Interviewer: A phenylalanine juts from a helix of Regulator of RpoS, the target of this 64-residue minibinder.

The target sequence is: MKKIDITCIIDDDPIFIFGTKRIMQSVNFCKEYMVFSNGKEAYDNLKKIILNDEKQPDVILLDLNMPIWDGWEFLDEFIKIPNEKKIHIYIITSSIDPADIERAKAYDFISNYIVKPITMDELKKMMF

The starting binder is: EPEPPPNPEERRFIRNMDRLAAMPNFEERLVRAQERKAGGGQEALDQVIFAPISRYYALKRRAQ

In silico complex, binder last:
């Protein structure tokens, strides 16, 4: 069973953030959370954390539809940051658009594409 | 097989959830509302809270 310390949620949807944290708490998914409400905020903060050798997230839960920078803009810039730590990135979004699903397949570092809401079973799969 | 789009009551539920989520104390309001529905008992609050959230996303998916 994988031990997850810090989960980063990048999503401007307060319903998802609240619901997901509650389910994650029920299964003791992780010890700490980071929450960013758009891709630019997430990028700026994560870049600083990585470049300053601060404690990085083990898992990123990334929404696609966000203001300022969407999830795709975040992904394209985030992968440019030199980082030796493997961070497991999951797309978790309301989008069922086949174009979004197909586009995600082109990113070989994306662990999975999950349509909201995230279920307890899906969270448990991330822990193994 | 595509599911039917949300009916007027289901669309109202979506709008009400969206309105609630825009409030600065959304989490407190949702917990308080679900506590009243649970009758103030020792029922598993996570199950009571998750039901409207799960319904919300299921309906939004049908609206796409």
């Amino acid at each position: 069973m994988k031990k997850i310390d810090i989960t980063c949620i990048i999503d401007d949807d307060p319903i998802f953030i609240f619901g997901t944290k509650r389910i994650m708490q029920s299964v003791n998914f992780c010890k700490e959370y980071m929450v960013f409400s758009n891709g630019k905020e997430a990028y700026d903060n994560l870049k600083k954390i990585i470049l300053n050798d601060e404690k990085q997230p083990d898992v990123i839960l990334l929404d696609l539809n966000m203001p300022i920078w969407d999830g795709w803009e975040f992904l394209d810039e985030f992968i440019k940051i030199p980082n030796e730590k493997k961070i497991h990135i999951y797309i978790i979004t309301s989008s069922i658009d086949p174009a979004d699903i197909e586009r995600a397949k082109a990113y070989d570092f994306i662990s999975n594409y999950i349509v909201k809401p995230i279920t307890m079973d899906e969270l448990k799969k991330m822990m193994f | 097989e595509p599911e039917p789009p949300p009916n007027p009551e289901e669309r109202r539920f979506i709008r009400n959830m969206d309105r609630l989520a825009a409030m600065p104390n959304f989490e407190e309001r949702l917990v308080r509302a679900q506590e009243r529905k649970a009758g103030g008992g020792q029922e598993a609050l996570d199950q009571v809270i998750f039901a409207p959230i799960s319904r919300y996303y299921a309906l939004k998916r049908r609206a796409q």

How should I read the comparisons?

Designer: Every structure and binding effect here is computed, not measured. Each design is compared with the parent sequence, the best so far. Residues belong to the binder unless I assign them to the target.

Interviewer: Does changing the binder's Phe26 to Pro and Asp46 to Gly gain or lose affinity?

Designer: It loses predicted affinity, and no reliable placement emerges. Phe26 lies against the target's Pro14, Ile15 and Phe18, while Asp46 forms a salt bridge with target Arg22. Both replacements can destabilize helices, so either could be responsible.

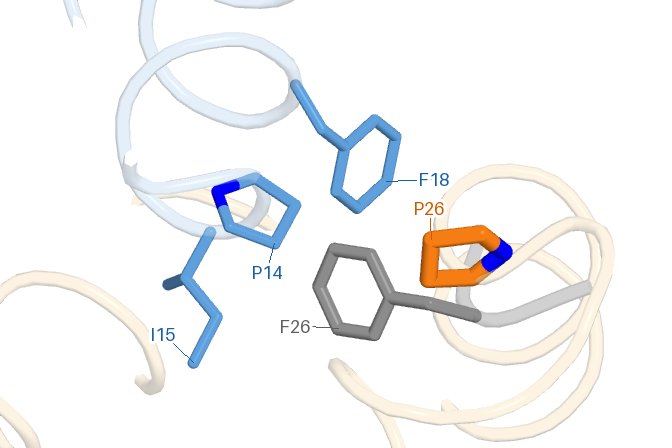
Phe26 to Pro beside target Pro14, Ile15 and Phe18, with the old side chain gray, the new one orange and target residues blue. In every panel, a dashed line is a polar contact in that particular model; the text goes by what most predictions agree on, which may be fewer bonds.

Interviewer: What do Ala21 to Met and Tyr57 to Asn do to binding?

Designer: They greatly weaken predicted binding, leaving the pose uncertain. Ala21 touches target Ile15. Tyr57 nestles among the target's Ile15, Phe16, Lys116 and Pro117, hydrogen bonding to its Asp13 and Phe16 backbone. Asparagine is probably too short for that, and methionine may crowd its spot.

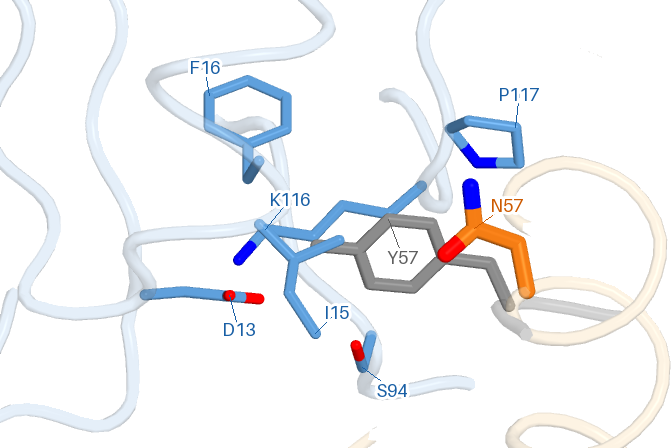
Tyr57 to Asn, overlaid on the parent's pose, near target Asp13, Ile15, Phe16, Lys116 and Pro117.

Interviewer: Would ordering Ala21 to Leu with Phe26 to Met give me a better binder?

Designer: No, a far worse one is predicted, with no dependable pose. Both original residues meet target Ile15, so enlarging one while removing the other's ring may spoil a shared fit.

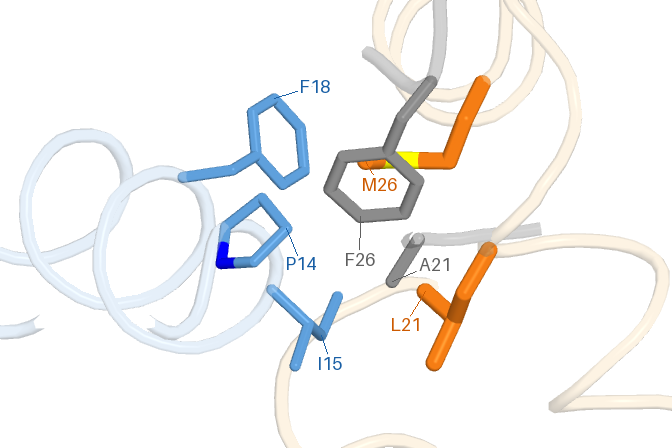
Phe26 to Met and Ala21 to Leu beside target Pro14, Ile15 and Phe18.

Interviewer: What would you expect from Pro8 to Ala and Asp46 to Asn?

Designer: Expect stronger binding, probably. Position 8 stays off the interface. Neutral Asn46 gives up the salt bridge, Gln34 gains a hydrogen bond to target Arg22, and Phe26 leaves target Pro14. The bridge appears dispensable, though neither change is isolated. Both enter the parent sequence.

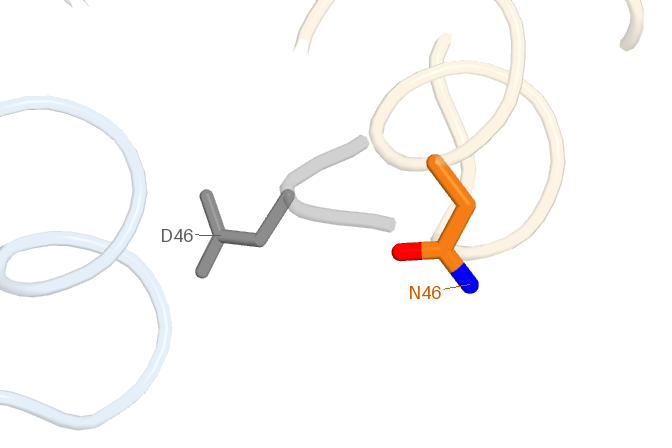
Asp46 to Asn, with the old binder overlaid on the new pose.

Interviewer: Do Asn25 to Gly and Ser54 to Glu raise or lower affinity?

Designer: They raise computed affinity, and both are kept. Position 25 sits in a loop without lasting target contact, and position 54 only grazes target Pro117 before and after. Glycine may ease the turn, but the contacts don't explain the gain.

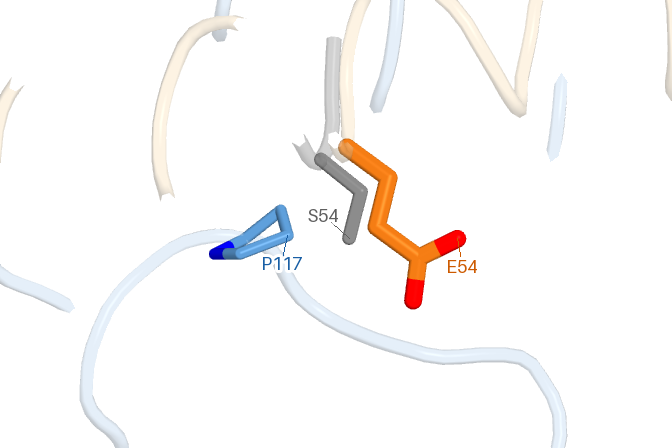
Ser54 to Glu beside target Pro117.

Interviewer: How do Ile53 to Gln and Gln64 to His affect binding?

Designer: They sharply weaken modelled binding. Ile53 rests on target Ile15, whereas glutamine meets target Pro117 instead. His64 loses the hydrogen bond to the target's Ser94 backbone. A polar group in a greasy patch and a released tail could both hurt.

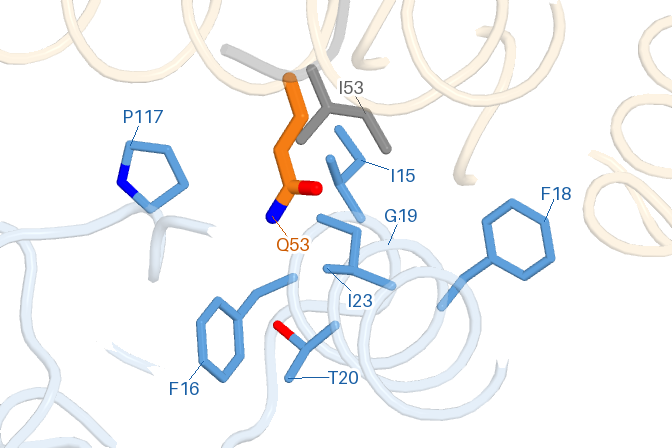
Ile53 to Gln among target residues including Ile15, Phe18 and Pro117.

Interviewer: Would Leu30 to Phe with Ala51 to Asp be a better binder to order?

Designer: No, an equivalent one is predicted, so the parent sequence stays. Either side chain at 30 contacts target Phe18, and position 51 stays clear. Phe26 gains target Ile15 and Ile53 gains target Phe18, perhaps offsetting the loss of Gln34's hydrogen bond.

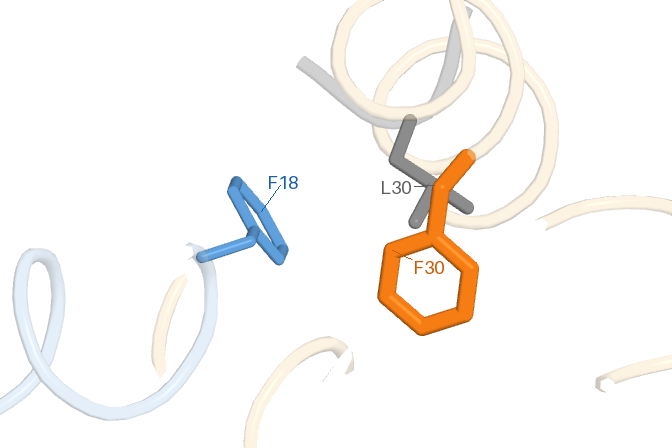
Leu30 to Phe beside target Phe18, with the old binder overlaid on the new pose.

Interviewer: What should I expect with Ile49 to Leu and Tyr57 to Phe?

Designer: Expect much weaker binding. Leu49 retains contact with target Phe18 and Arg22. Phe57 keeps the ring's packing but, lacking the hydroxyl, loses the hydrogen bonds to the target's Asp13 and Phe16 backbone. That seems the likelier cause, though leucine may contribute.

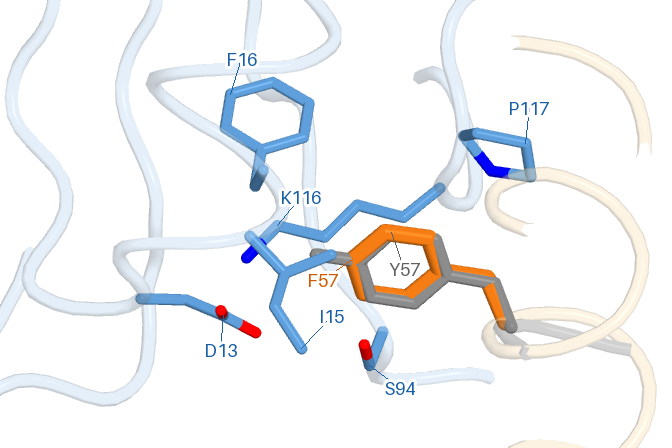
Tyr57 to Phe near target Asp13, Ile15, Phe16, Lys116 and Pro117.

Interviewer: Is affinity gained or lost with Asp18 to Tyr and Leu30 to Val?

Designer: It is predicted to be lost. Asp18 skims target Ile15, while tyrosine finds no steady partner. Val30 still reaches target Phe18, but being shorter and less suited to a helix, it may support that ring poorly.

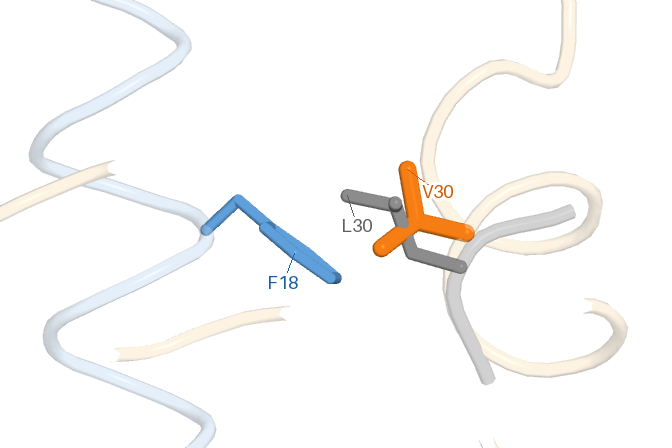
Leu30 to Val beside target Phe18.

Interviewer: What happens to binding with Met17 to Trp and Tyr56 to Val?

Designer: It weakens greatly in the prediction, with no trustworthy pose. Met17 brushes target Ile15, and Tyr56 presses against it. Tryptophan may be too bulky there, and valine too short to replace the ring.

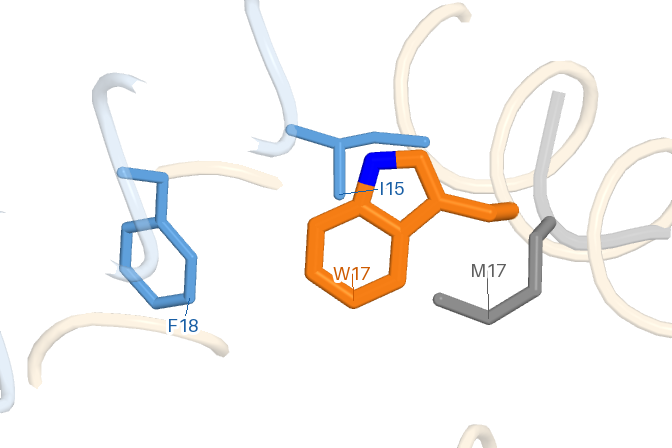
Met17 to Trp, overlaid on the parent's pose, beside target Ile15 and Phe18.

Interviewer: Would Phe26 to Ile and Phe50 to Met give me a better binder?

Designer: No, a worse one, by prediction. Ile26 loses the ring's contacts with target Pro14 and Phe18. Met50 keeps target Ile23 but trades target Arg22 for Gly19. Broad aromatic faces may cover this helix better.

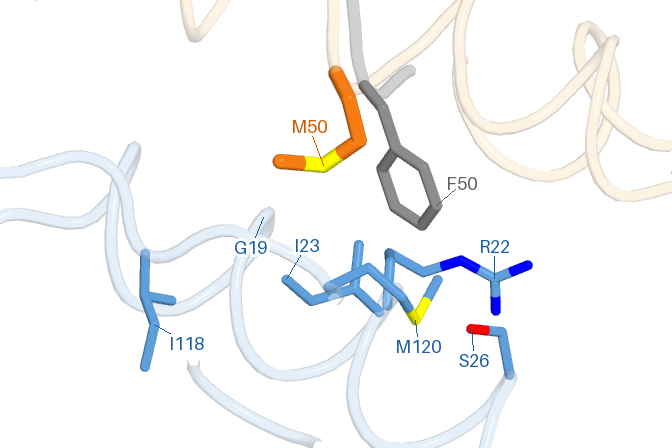
Phe50 to Met near target residues including Gly19, Arg22 and Ile23.

Interviewer: What would you expect from Asp18 to Pro, Phe26 to Ile and Glu54 to Leu?

Designer: Far weaker binding is expected, and the placement is unresolved. Asp18 and Glu54 only just reach the target, but proline may disrupt the first helix, and the Phe26 ring is again missing.

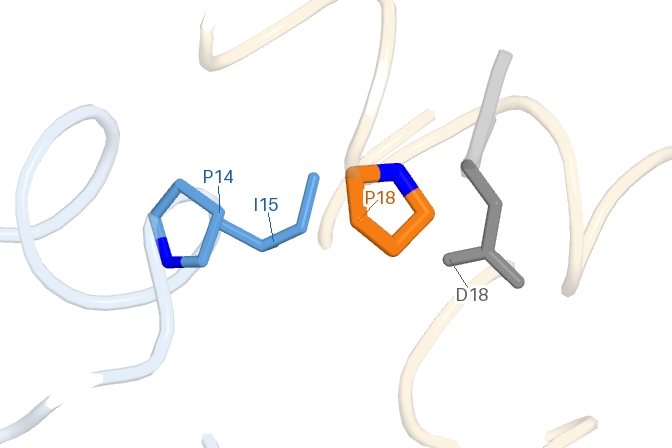
Asp18 to Pro beside target Pro14 and Ile15.

Interviewer: Does a design with Glu27 to Tyr and Arg61 to Gln gain or lose affinity?

Designer: It loses a great deal of predicted affinity. Tyr27 keeps target Phe18 and adds target Ile15, while Gln61 still touches target Ile96. Two charged side chains disappear, but the contacts don't account for the drop.

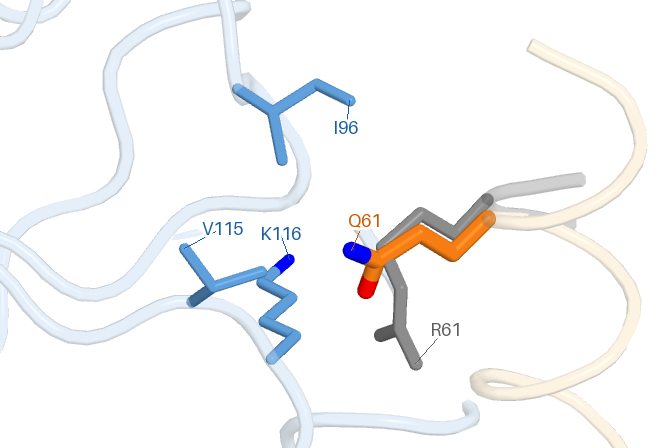
Arg61 to Gln beside target Ile96, Val115 and Lys116.

Interviewer: What do Glu1 to Asn, Leu30 to Phe and Gln34 to Ser do?

Designer: They strengthen modelled binding, and all three carry forward. Position 1 makes no steady contact, Phe30 stays on target Phe18, and Ser34 drops the hydrogen bond to target Arg22. Ala21, Phe26 and Ile53 gain the target's Pro14, Ile15 and Phe18, respectively. Closer nonpolar packing may help, but Phe30 brings no gain alongside Asp51, so it cannot take sole credit.

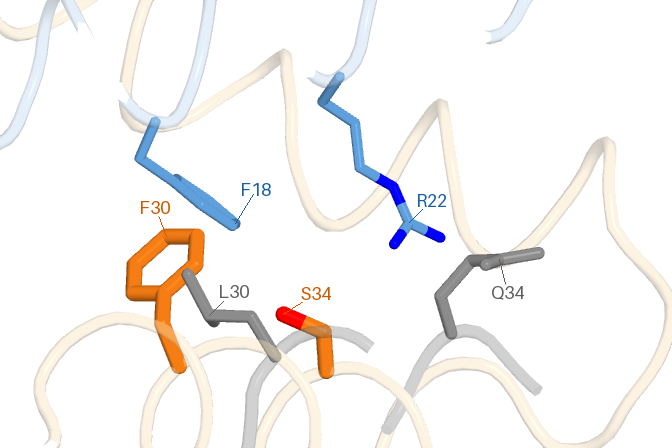
Leu30 to Phe and Gln34 to Ser beside target Phe18 and Arg22.

Interviewer: Would ordering Glu35 to Ala with Ala51 to Asp improve on that?

Designer: No, the predicted binder is equivalent, and neither change is kept. Neither position engages the target before or after, which may explain the tolerance.

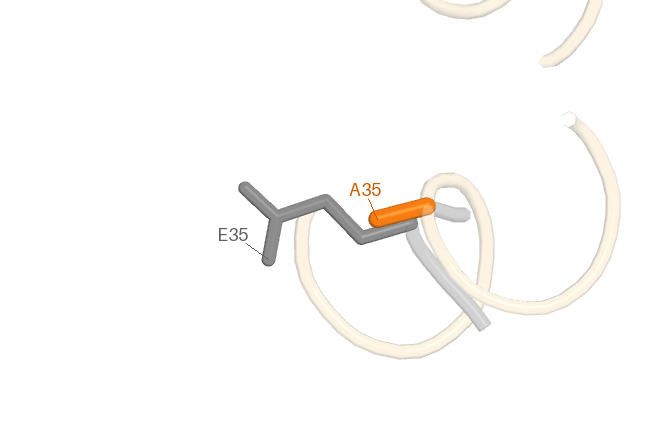
Glu35 to Ala in close-up.

Interviewer: What do you expect from Asn46 to Trp and Phe50 to Trp?

Designer: Expect weaker binding, likely. Asn46 grazes target Arg22 and Ser26, whereas Trp46 lies against target Ile23, Ser26 and Met120. Trp50 keeps the target's Ile23 and exchanges its Arg22 for Gly19 and Pro117. Elsewhere, Ala21 leaves target Pro14, so the added bulk may shift the binder unfavorably.

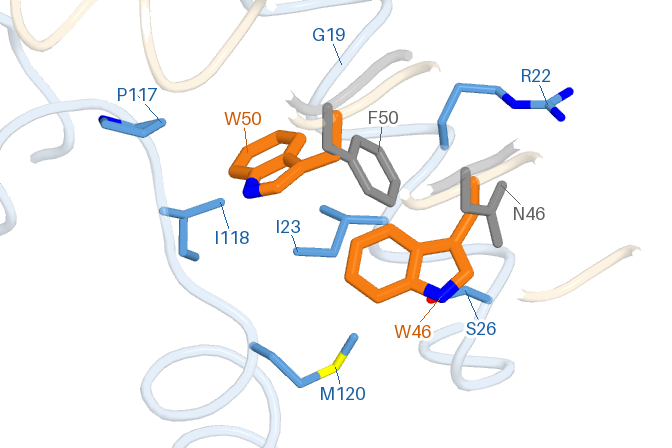
Phe50 to Trp and Asn46 to Trp near target Gly19, Arg22, Ile23, Ser26, Pro117 and Met120.

Interviewer: Does affinity rise or fall with Ile53 to Val and Gln64 to Asn?

Designer: Computed affinity falls steeply. Val53 keeps the target's Ile15 but meets its Gly19 instead of Phe18. Asn64 loses the hydrogen bonds to the target's Ser94 and Ile96 backbone, and Arg61 leaves target Ile96. Each replacement is one carbon shorter, suggesting that reach matters.

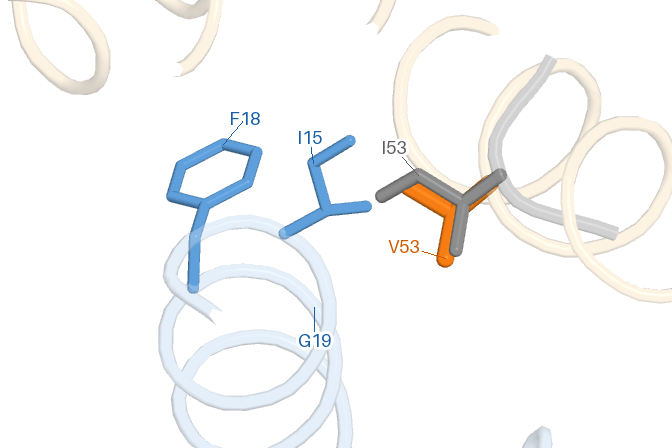
Ile53 to Val beside target Ile15, Phe18 and Gly19.

Interviewer: What do Asn16 to Asp and Pro52 to Ala do to binding?

Designer: They strengthen predicted binding and join the parent sequence. Neither position holds the target directly. Glu54 settles onto target Pro117, while Ala21 loses target Pro14 and Gln64 loses target Ile96. Removing proline may steady the third helix, though the contacts offer no clear explanation.

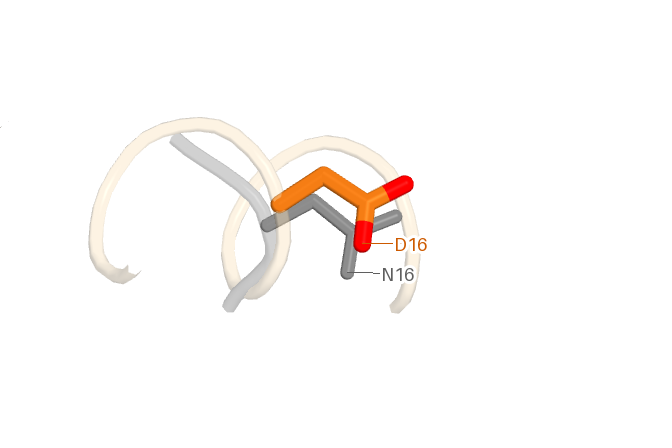
Asn16 to Asp in close-up.

Interviewer: Would Ala21 to Phe with Tyr57 to Phe give me a better binder?

Designer: No, a much worse one is predicted. Position 21 still touches target Ile15. Phe57 again keeps its packing without the hydrogen bonds, and Gln64 releases target Ser94. Both Phe57 designs point to the hydroxyl, although neither isolates it.

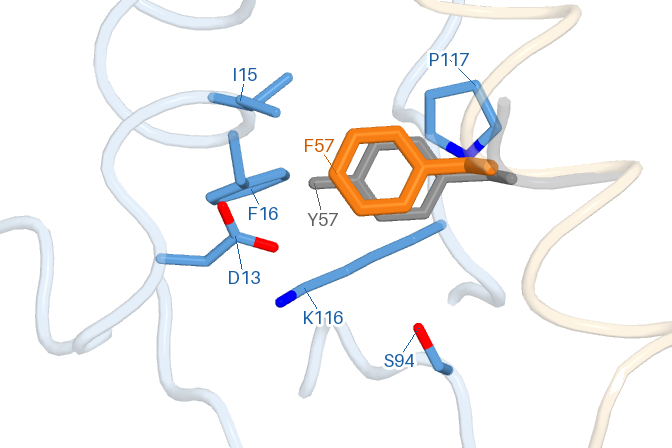
Tyr57 to Phe near target Asp13, Ile15, Phe16, Ser94, Lys116 and Pro117.

Interviewer: Which design comes out best?

Designer: The one combining Glu1 to Asn, Pro8 to Ala, Asn16 to Asp, Asn25 to Gly, Leu30 to Phe, Gln34 to Ser, Asp46 to Asn, Pro52 to Ala and Ser54 to Glu. It is predicted to be far better than the start, with a confidently modelled interface.

Its sequence is: NPEPPPNAEERRFIRDMDRLAAMPGFEERFVRASERKAGGGQEALNQVIFAAIERYYALKRRAQ

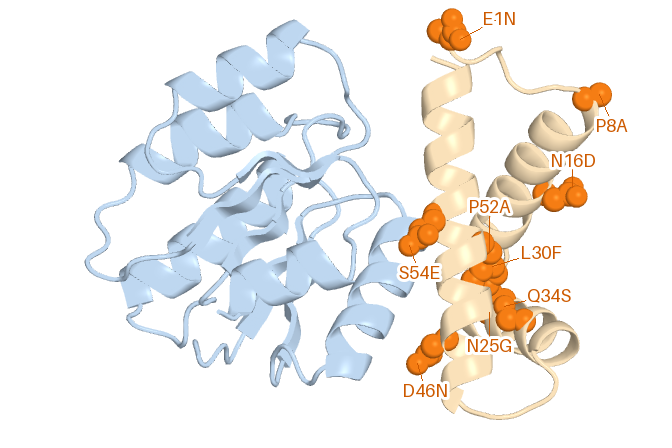
The final complex, with the target pale blue, the binder pale orange and side chains that differ from the start as orange spheres.

Interviewer: So what does this target want from a binder?

Designer: The predictions favor a fitted, largely nonpolar cover for its helix. Met17, a small Ala21 and Tyr56 surround target Ile15, while Phe26 and Ile53 span target Ile15 and Phe18. Ile49 and phenylalanine or leucine at 30 also meet target Phe18, and Phe50 covers target Arg22 and Ile23.

They also favor polar anchors: Tyr57 bonding to the target's Asp13 and Phe16 backbone, Arg61 and Gln64 reaching the target's Lys116 and Ser94 backbone, and neutral Asn46 meeting target Arg22.

Because changes come in groups, individual roles remain inferences. Still, the predictions argue against prolines in helices, extra bulk at 17, 21, 46 and 50, shorter side chains at 30, 53 and 64, and giving up the Phe26 ring or the Tyr57 hydroxyl.